# Designing a minibinder for a Psychrobacter diphosphokinase

The target is 2-amino-4-hydroxy-6-hydroxymethyldihydropteridine diphosphokinase from Psychrobacter.

Target sequence: MRDVQNTRAIDTLETIAPETVKALLISEVVLALGSNYQAKKHLAYVQDKLVALGEAHYSDAYQNPDFTATPERPKPDYVNQCVYLRLYQARTLVALQREFAALETDCNRCRGALMTTDTVRLVTMDIDTLLIKASDTSAEWQLLSNRMPLKAHEHIGVTALLAAMGLSDKGDMVESK

Starting binder sequence: SLTPAERASLTPAERDFVATAERRNEENRGNLPEGVTTVFSVRSPDRRLHAEFSPDGGIRFWLRPR

The predicted pose of the binder on its target:
């Protein structure tokens, strides 16, 4: 079973409420990127900008059908990718979300030229924070509780990324008395 | 899964955890990838409540002693 165990990289994730995380300084995050419009362009833009915030590592990008598409209302596929980011400087969740919202806004400016006849919801870029790790040396990965369960493409991307990076959120061996 | 008595005994934060998990699981129904065959498990912030999401869209909750 050479690579099967990589599909189950996380036994049980700790969760944290976003409001509880408000005062924490975060040193590492896992993000989900998604786009269904000019995805190659917008993913490349975000990847280029994220290097200013920290050391980034990317999962494979996956093309996924929009499950709301019908034969009468076809919709573009999404391209989804997860990102591990180790921040050069620890930041609050609010500060990170502000940076990511600015990147989304940058990408959204490119969409405006198509809005006059747009009957399909186009998403140039969504950047979602999934997992955080506080800068405390004893900190563990925590899933923001409003993001559970991970969506299918998020689960695949997070599992692959954590396995590739050797990042495991399993606790000590179950050997406690 | 949680009994009615157990559900009644949850703290407000634990009730929020359950409600969030149930809402998100329902929002994700029909979005499951074909290749995922493992469960996804999380613990509430107080570590007393667990949620297990099955690849087929099921969800189970249980309480653990502190």
């Amino acid at each position: 079973m050479r690579d099967v165990q990589n599909t189950r990289a996380i036994d049980t994730l700790e969760t944290i409420a976003p409001e509880t995380v408000k005062a924490l300084l975060i040193s590492e995050v896992v993000l989900a990127l998604g786009s269904n419009y000019q995805a190659k362009k917008h993913l490349a833009y975000v990847q280029d900008k994220l290097v200013a915030l920290g050391e980034a590592h990317y999962s494979d990008a996956y093309q996924n059908p929009d499950f709301t598409a019908t034969p009468e209302r076809p919709k573009p596929d999404y391209v989804n990718q997860c990102v591990y980011l180790r921040l050069y400087q620890a930041r609050t969740l609010v500060a990170l979300q502000r940076e990511f919202a600015a990147l989304e806004t940058d990408c959204n400016r490119c969409r405006g030229a198509l809005m006059t006849t747009d009957t399909v919801r186009l998403v140039t870029m969504d950047i979602d924070t999934l997992l955080i790790k506080a800068s405390d040396t004893s900190a563990e990965w925590q899933l923001l509780s409003n993001r559970m369960p991970l969506k299918a493409h998020e689960h695949i991307g997070v599992t692959a990324l954590l396995a590739a990076m050797g990042l495991s959120d399993k606790g000590d061996m179950v050997e406690s008395k | 899964s949680l009994t009615p008595a157990e559900r009644a005994s949850l703290t407000p934060a634990e009730r929020d955890f359950v409600a969030t998990a149930e809402r998100r699981n329902e929002e994700n129904r029909g979005n499951l990838p074909e290749g995922v065959t493992t469960v996804f498990s999380v613990r509430s912030p107080d570590r007393r409540l667990h949620a297990e999401f099955s690849p087929d869209g099921g969800i189970r909750f249980w309480l653990r002693p502190r």

Every structure and binding effect here comes from computation, not experiment.

## The first strand and its neighbours

Problem: In the binder's first strand, Val36 rests against target Ile156. What does Val36Tyr do?

Solution: The variant ranks higher and becomes the parent sequence. Tyr36 meets target Ala152 and hydrogen-bonds to target His155, which binder Thr38 now also touches. The longer side chain and its hydroxyl probably help it reach this helix.

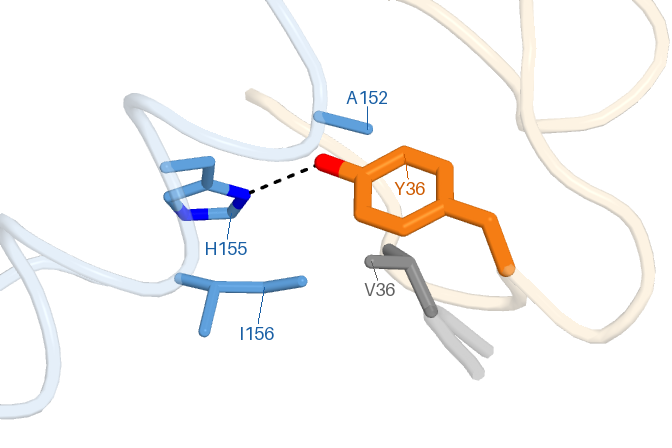
Val36Tyr beside target Ala152, His155 and Ile156, with the old side chain gray, the new one orange and target residues blue. The close-ups each come from a single predicted structure, whose polar contacts are dashed; a bond that most other predictions lack is treated as absent in the text.

Problem: Binder loop residue Asn31 grazes target Phe67, Ser41 touches target Thr12 and pairs backbones with Leu13, and Arg47 forms salt bridges to target Glu14 and Glu140. How do Asn31Arg, Ser41Val and Arg47Gln fare together?

Solution: They underperform badly in silico, with no reliable binding pose. Neutral glutamine cannot keep the salt bridges, but any of the three mutations could be responsible.

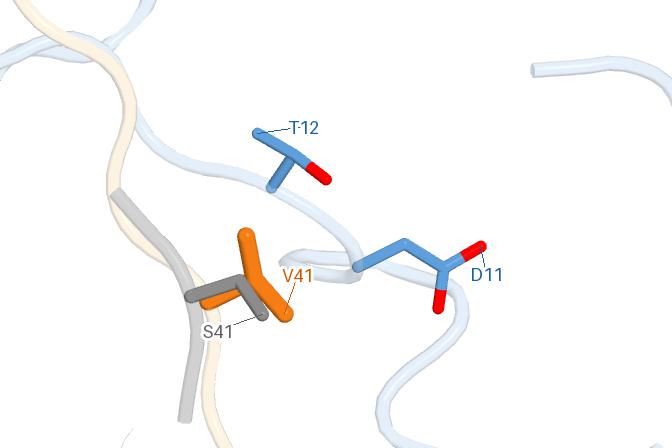
Ser41Val near target Asp11 and Thr12.

Problem: Arg24, in the binder's second helix, lies against target Arg147 and Met148, hydrogen-bonding to the latter's backbone. Binder Arg43 pairs with the target strand and forms a salt bridge to its Glu14, while Ser44 brushes target Thr15. What follows from Arg24Trp, Arg43Tyr and Ser44Asn?

Solution: The design ranks far lower and cannot be placed with confidence. Losing the polar contacts of two arginines is a plausible cause, though neither is isolated here.

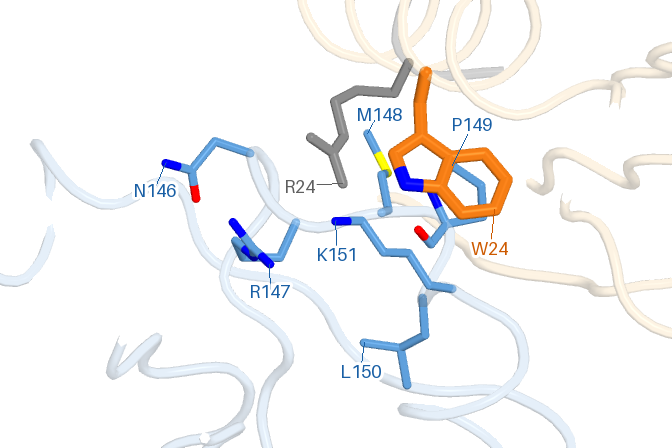
Arg24Trp overlaid on the parent's pose, by target residues Asn146 to Lys151.

Problem: What about Arg24Leu, Ser44Arg and Arg47Lys, which alter the binder's contacts with target Met148, Thr15 and the two glutamates, respectively?

Solution: This is a much poorer predicted binder, with an uncertain pose. Lysine keeps its charge, whereas leucine cannot make the side-chain hydrogen bond of Arg24, but the effects are inseparable.

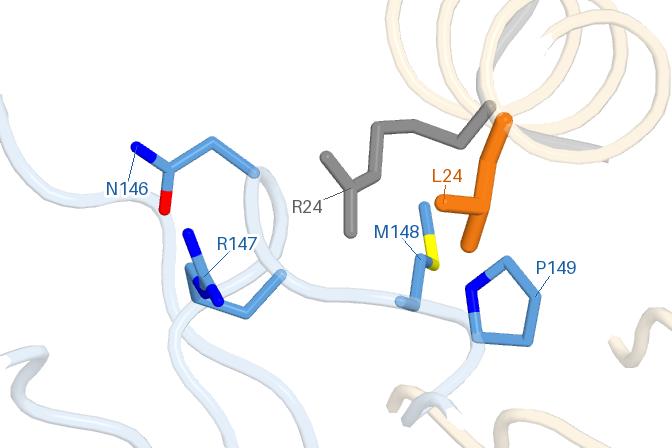
Arg24Leu overlaid on the parent's pose, by target residues Asn146 to Pro149.

Problem: Val42, in the binder's first strand, sits against target Thr15. How does Val42Leu compare?

Solution: It ranks far lower, and no dependable pose emerges. Leucine's shape may suit this spot poorly, but the contacts do not show why.

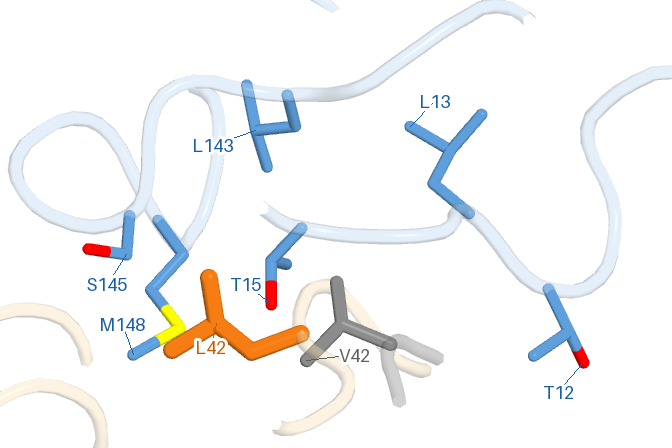
Val42Leu overlaid on the parent's pose, near target Leu13, Thr15, Leu143 and Met148.

Problem: In the binder loop after that strand, Pro45 touches target Thr15 and Ile16. What happens with Pro45Ser?

Solution: The variant heavily underperforms in silico and has no clear pose. Proline may both stiffen the turn and supply a nonpolar surface, which serine would do less well.

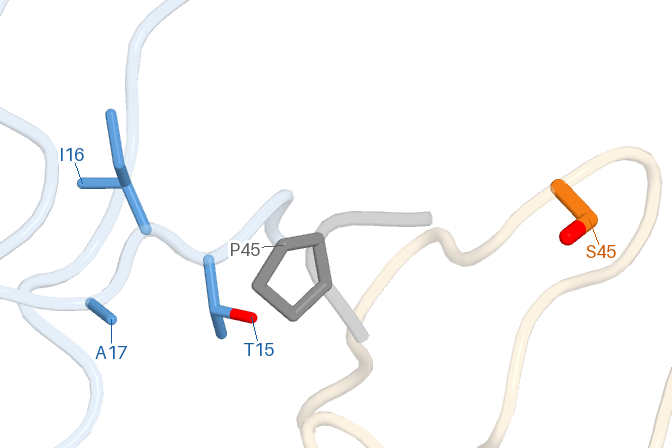
Pro45Ser overlaid on the parent's pose, beside target Thr15, Ile16 and Ala17.

## The arginines and the second helix

Problem: From the binder's second strand, Arg47 bridges target Glu14 and Glu140. What is the effect of Arg47His?

Solution: It ranks lower. His47 hydrogen-bonds to target Glu14, but both salt bridges disappear. Shorter and mostly neutral, histidine is probably a poorer match for this acidic patch.

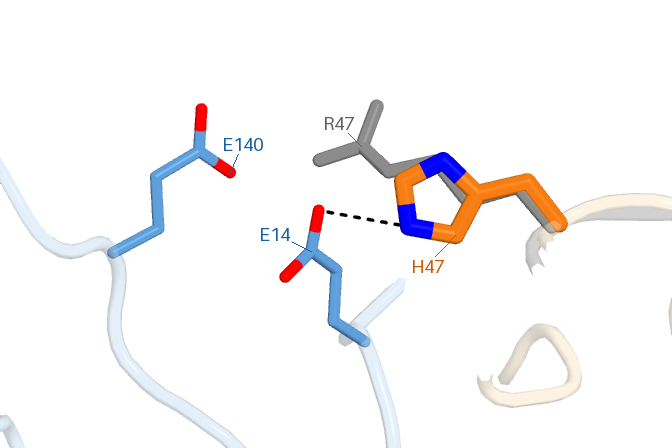
Arg47His with target Glu14 and Glu140.

Problem: Binder Arg24 bonds to the backbone of target Met148, yet sits near the like charge of target Arg147. How does Arg24Ile fare alone?

Solution: The result is a far poorer predicted binder, without a trustworthy pose. Tryptophan, leucine and isoleucine have all appeared here in much lower-ranked designs, suggesting that arginine's reach and hydrogen bonding outweigh the repulsion.

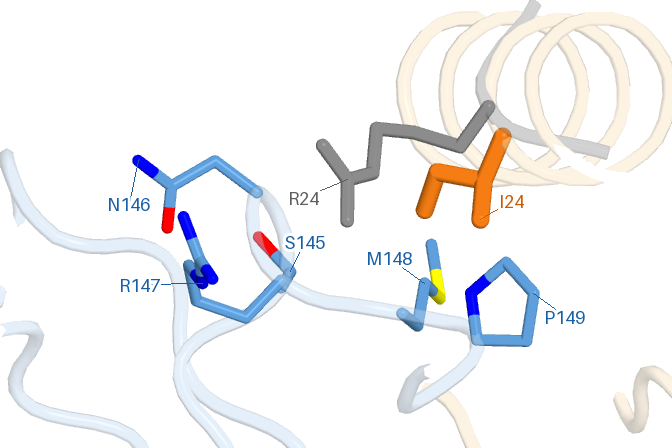
Arg24Ile overlaid on the parent's pose, by target residues Ser145 to Pro149.

Problem: Binder Tyr36 and Thr38 both contact target His155, and Arg43 runs along target residues Thr12 to Thr15. What do Tyr36Ile, Thr38Val and Arg43His do?

Solution: Together they rank far lower, leaving the pose unresolved. The hydrogen bond to target His155 and the salt bridge from position 43 can no longer form, and either loss could contribute.

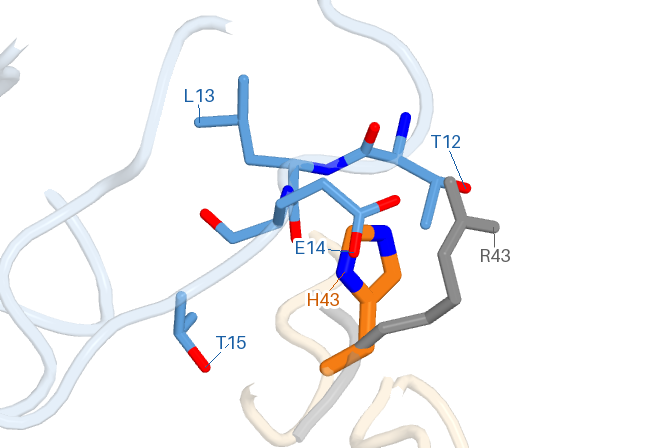
Arg43His overlaid on the parent's pose, along target residues Thr12 to Thr15.

Problem: Thr20, on the binder's second helix, leans on target Met148. What comes of Thr20Tyr?

Solution: In silico it underperforms by a wide margin, with no convincing placement. The large ring may crowd the spot where this helix meets the target.

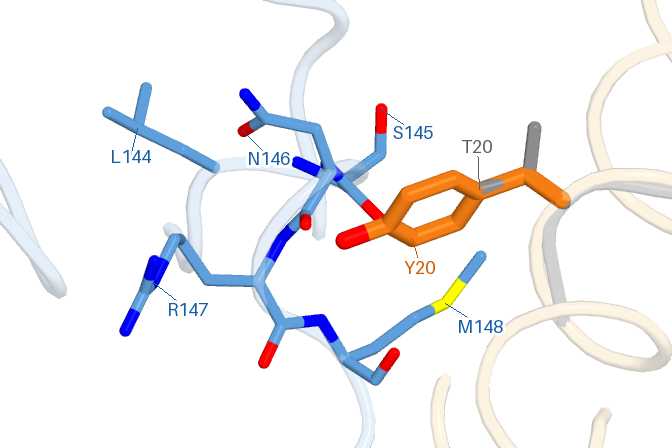
Thr20Tyr overlaid on the parent's pose, by target residues Leu144 to Met148.

## The hydrophobic centre and the paired strands

Problem: Binder Phe40 nestles among target Leu13, Leu143, Pro149, Leu150 and His155. Nearby, binder Tyr36 bonds to that histidine and Ser41 pairs with the target strand. How do Tyr36Gln, Phe40Leu and Ser41Tyr compare?

Solution: The combination ranks far lower and yields no reliable pose. Leucine may underfill the pocket, although the other two mutations could matter as much.

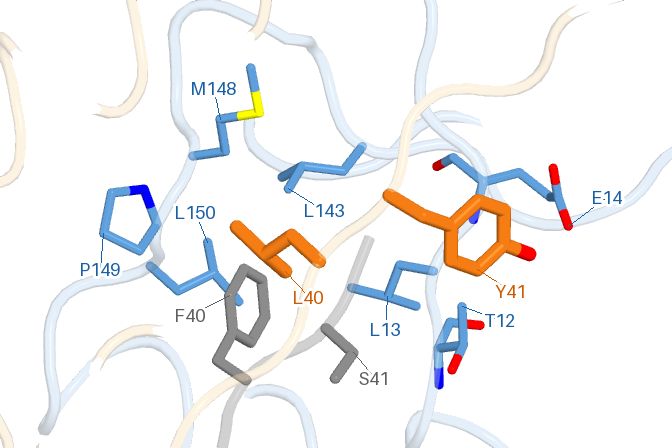
Phe40Leu and Ser41Tyr overlaid on the parent's pose, near target Thr12, Leu13, Leu143, Pro149 and Leu150.

Problem: Binder Ala21 skims target Met148, Phe40 occupies the pocket, and Phe53 touches target Pro149. What happens with Ala21Arg, Phe40Leu and Phe53His?

Solution: They make a much poorer predicted binder, and the pose shifts. Arg21 bonds to the backbone of target Ser145 and Met148, Leu40 moves over to target Thr15, Ser145 and Met148, and His53 stays on target Pro149. Binder Phe17 and Thr20 lose target Met148. The new hydrogen bonds apparently cannot offset the disturbed packing.

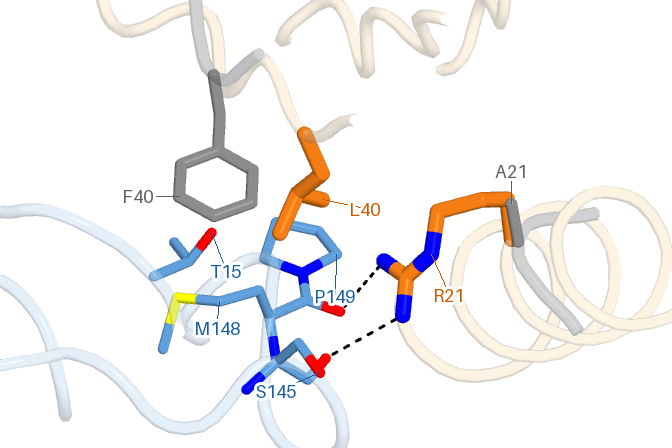
Phe40Leu and Ala21Arg with target Thr15, Ser145, Met148 and Pro149, the old binder overlaid on the new pose.

Problem: Binder Val42 still lies against target Thr15. What does Val42His do?

Solution: It ranks far higher and becomes the parent sequence. His42 itself only grazes target Thr15, but the pose shifts. In the binder's loop, Asn31 gains a backbone hydrogen bond to target Ala152, Leu32 meets target Pro149, and Pro33 meets target Lys151, while the hydrogen bond from Tyr36 to target His155 is lost. The gain may come from this reseating. Why histidine and leucine differ so much here is unexplained.

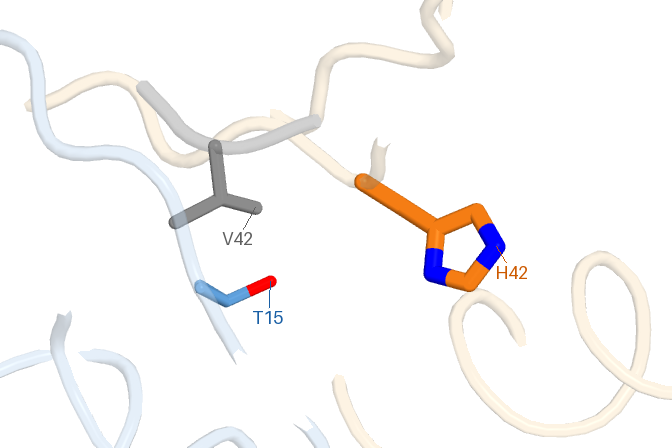
Val42His beside target Thr15, the old binder overlaid on the new pose.

Problem: Binder Val39 touches target Thr12 and shares backbone hydrogen bonds with target Asp11 and Leu13. How does Val39Glu fare?

Solution: It greatly underperforms in silico, and its pose is uncertain. Glutamate favors strands less than valine does and may also be repelled by target Asp11.

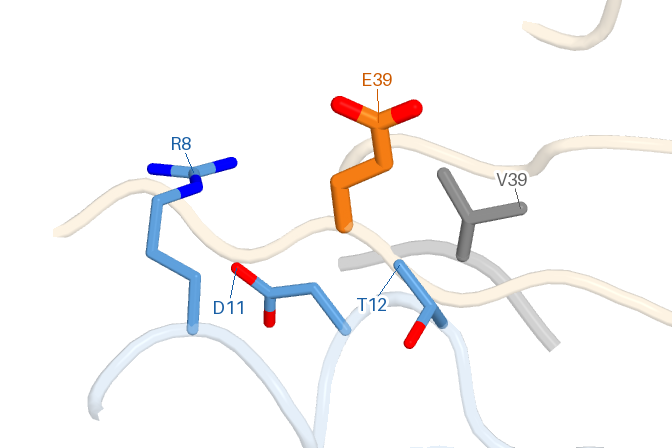
Val39Glu near target Arg8, Asp11 and Thr12.

## Around target Met148 and Lys151

Problem: Phe53, in the binder's second strand, covers target Met148 and Pro149. What is the effect of Phe53Leu?

Solution: The variant ranks lower. Leu53 makes no lasting target contact, binder Phe17 and Ala21 lose target Met148, and the loop's backbone bond to target Ala152 goes too. The broad phenyl ring probably supports this whole cluster.

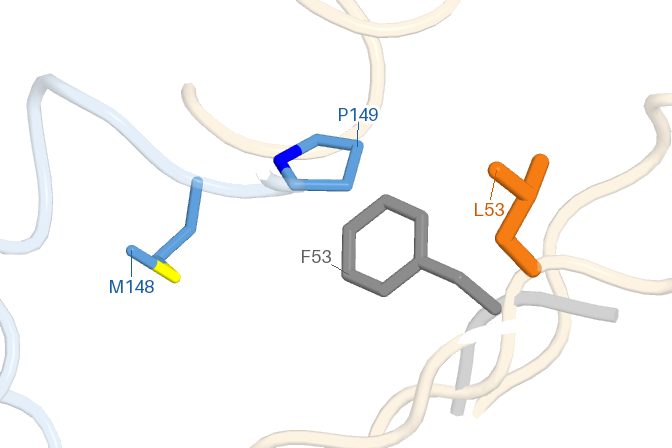
Phe53Leu with target Met148 and Pro149.

Problem: From the binder's second helix, Phe17 spans target Thr15 and Met148. What about Phe17Met?

Solution: It is a far poorer predicted binder, with no settled pose. Methionine is also hydrophobic, so the ring's flat, rigid shape seems to matter.

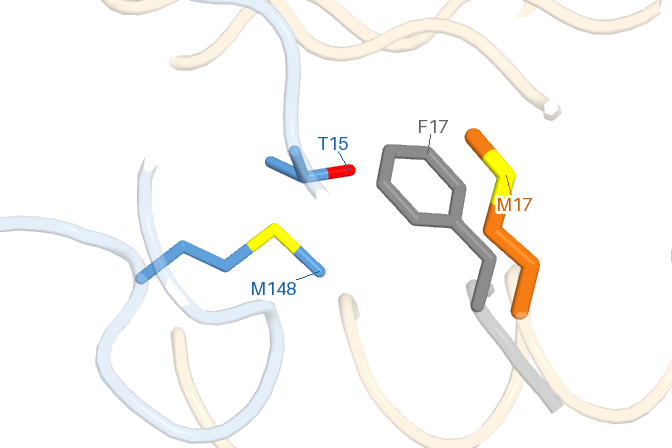
Phe17Met overlaid on the parent's pose, beside target Thr15 and Met148.

Problem: Binder Asn31 touches target Phe67 and bonds to the backbone of target Ala152, Tyr36 rests on target His155, and Ser54 has no persistent partner on the target. How do Asn31Asp, Tyr36Val and Ser54Arg fare?

Solution: The trio outperforms the parent sequence in silico and is carried forward. Asp31 keeps both contacts and adds target Lys151, Val36 still touches target His155, and Arg54 has no regular target contact. An acid near a lysine is a plausible benefit, but no mutation can be credited alone. Tyrosine may have become dispensable once its hydrogen bond was gone.

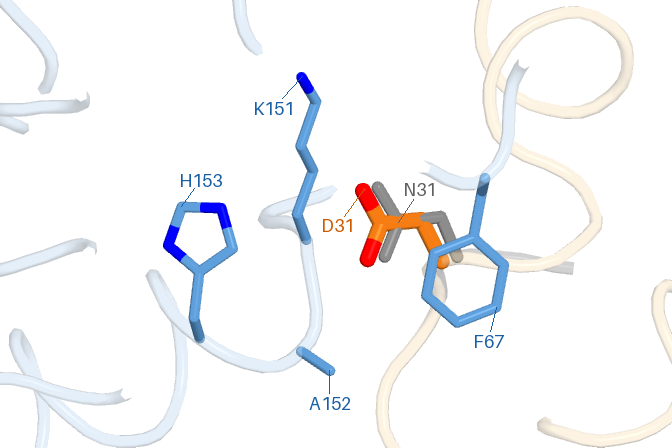
Asn31Asp with target Phe67, Lys151, Ala152 and His153.

Problem: Binder Phe40 now contacts target Leu13, Thr15, Leu143, Met148, Pro149 and Leu150. What does Phe40Ser do?

Solution: It ranks far lower. Ser40 merely brushes target Asp11, and the pose shifts, pulling binder Phe17 off target Thr15 and binder Thr20 off target Met148. Small, polar serine presumably cannot anchor the binder in this pocket.

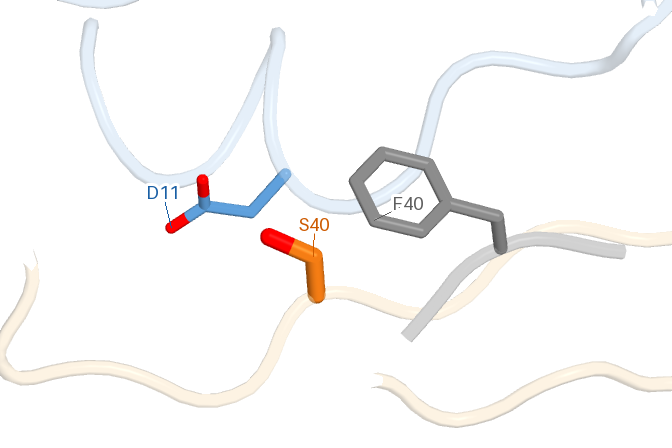
Phe40Ser near target Asp11, the old binder overlaid on the new pose.

## What this target wants

The best design carries Asn31Asp, Val42His and Ser54Arg, with position 36 back to valine. It ranks far higher than the starting binder and has a confidently predicted interface.

Final binder sequence: SLTPAERASLTPAERDFVATAERRNEENRGDLPEGVTTVFSHRSPDRRLHAEFRPDGGIRFWLRPR

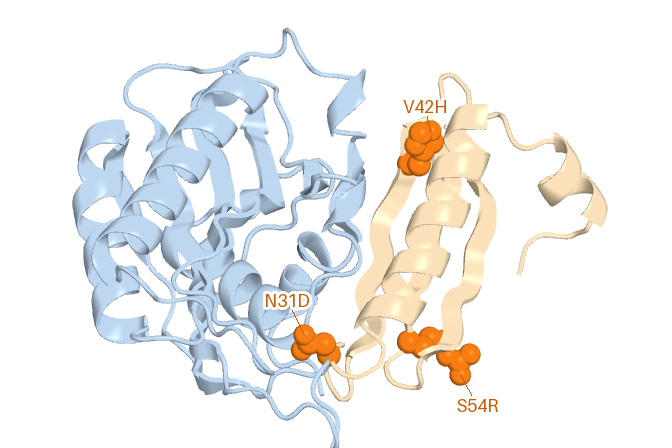
The final complex, with the target pale blue, the binder pale orange and side chains that differ from the start as orange spheres.

The predictions favor an aromatic centre. Binder Phe40 fills the pocket lined by target Leu13, Leu143, Pro149 and Leu150, while binder Phe17 and Phe53 close around target Met148. Beside them, a compact residue suits binder position 20, and position 24 favors an arginine that can reach the target backbone from Asn146 to Met148.

They also favor strand pairing, with binder Val39 and Ser41 bonding to the backbone at target Leu13 and Thr15. Histidine is preferred at binder position 42, apparently for its effect on the pose. Target Glu14 consistently draws an arginine, supplied by binder Arg48 in the final design, and the binder loop from Asp31 to Pro33 lies along target Pro149, Lys151 and Ala152.

The predictions argue against shrinking the three phenylalanines, making position 24 hydrophobic, or placing tyrosine at 20, glutamate at 39 or leucine at 42. In the earlier pose, serine at 45 and histidine at 47 are also disfavored.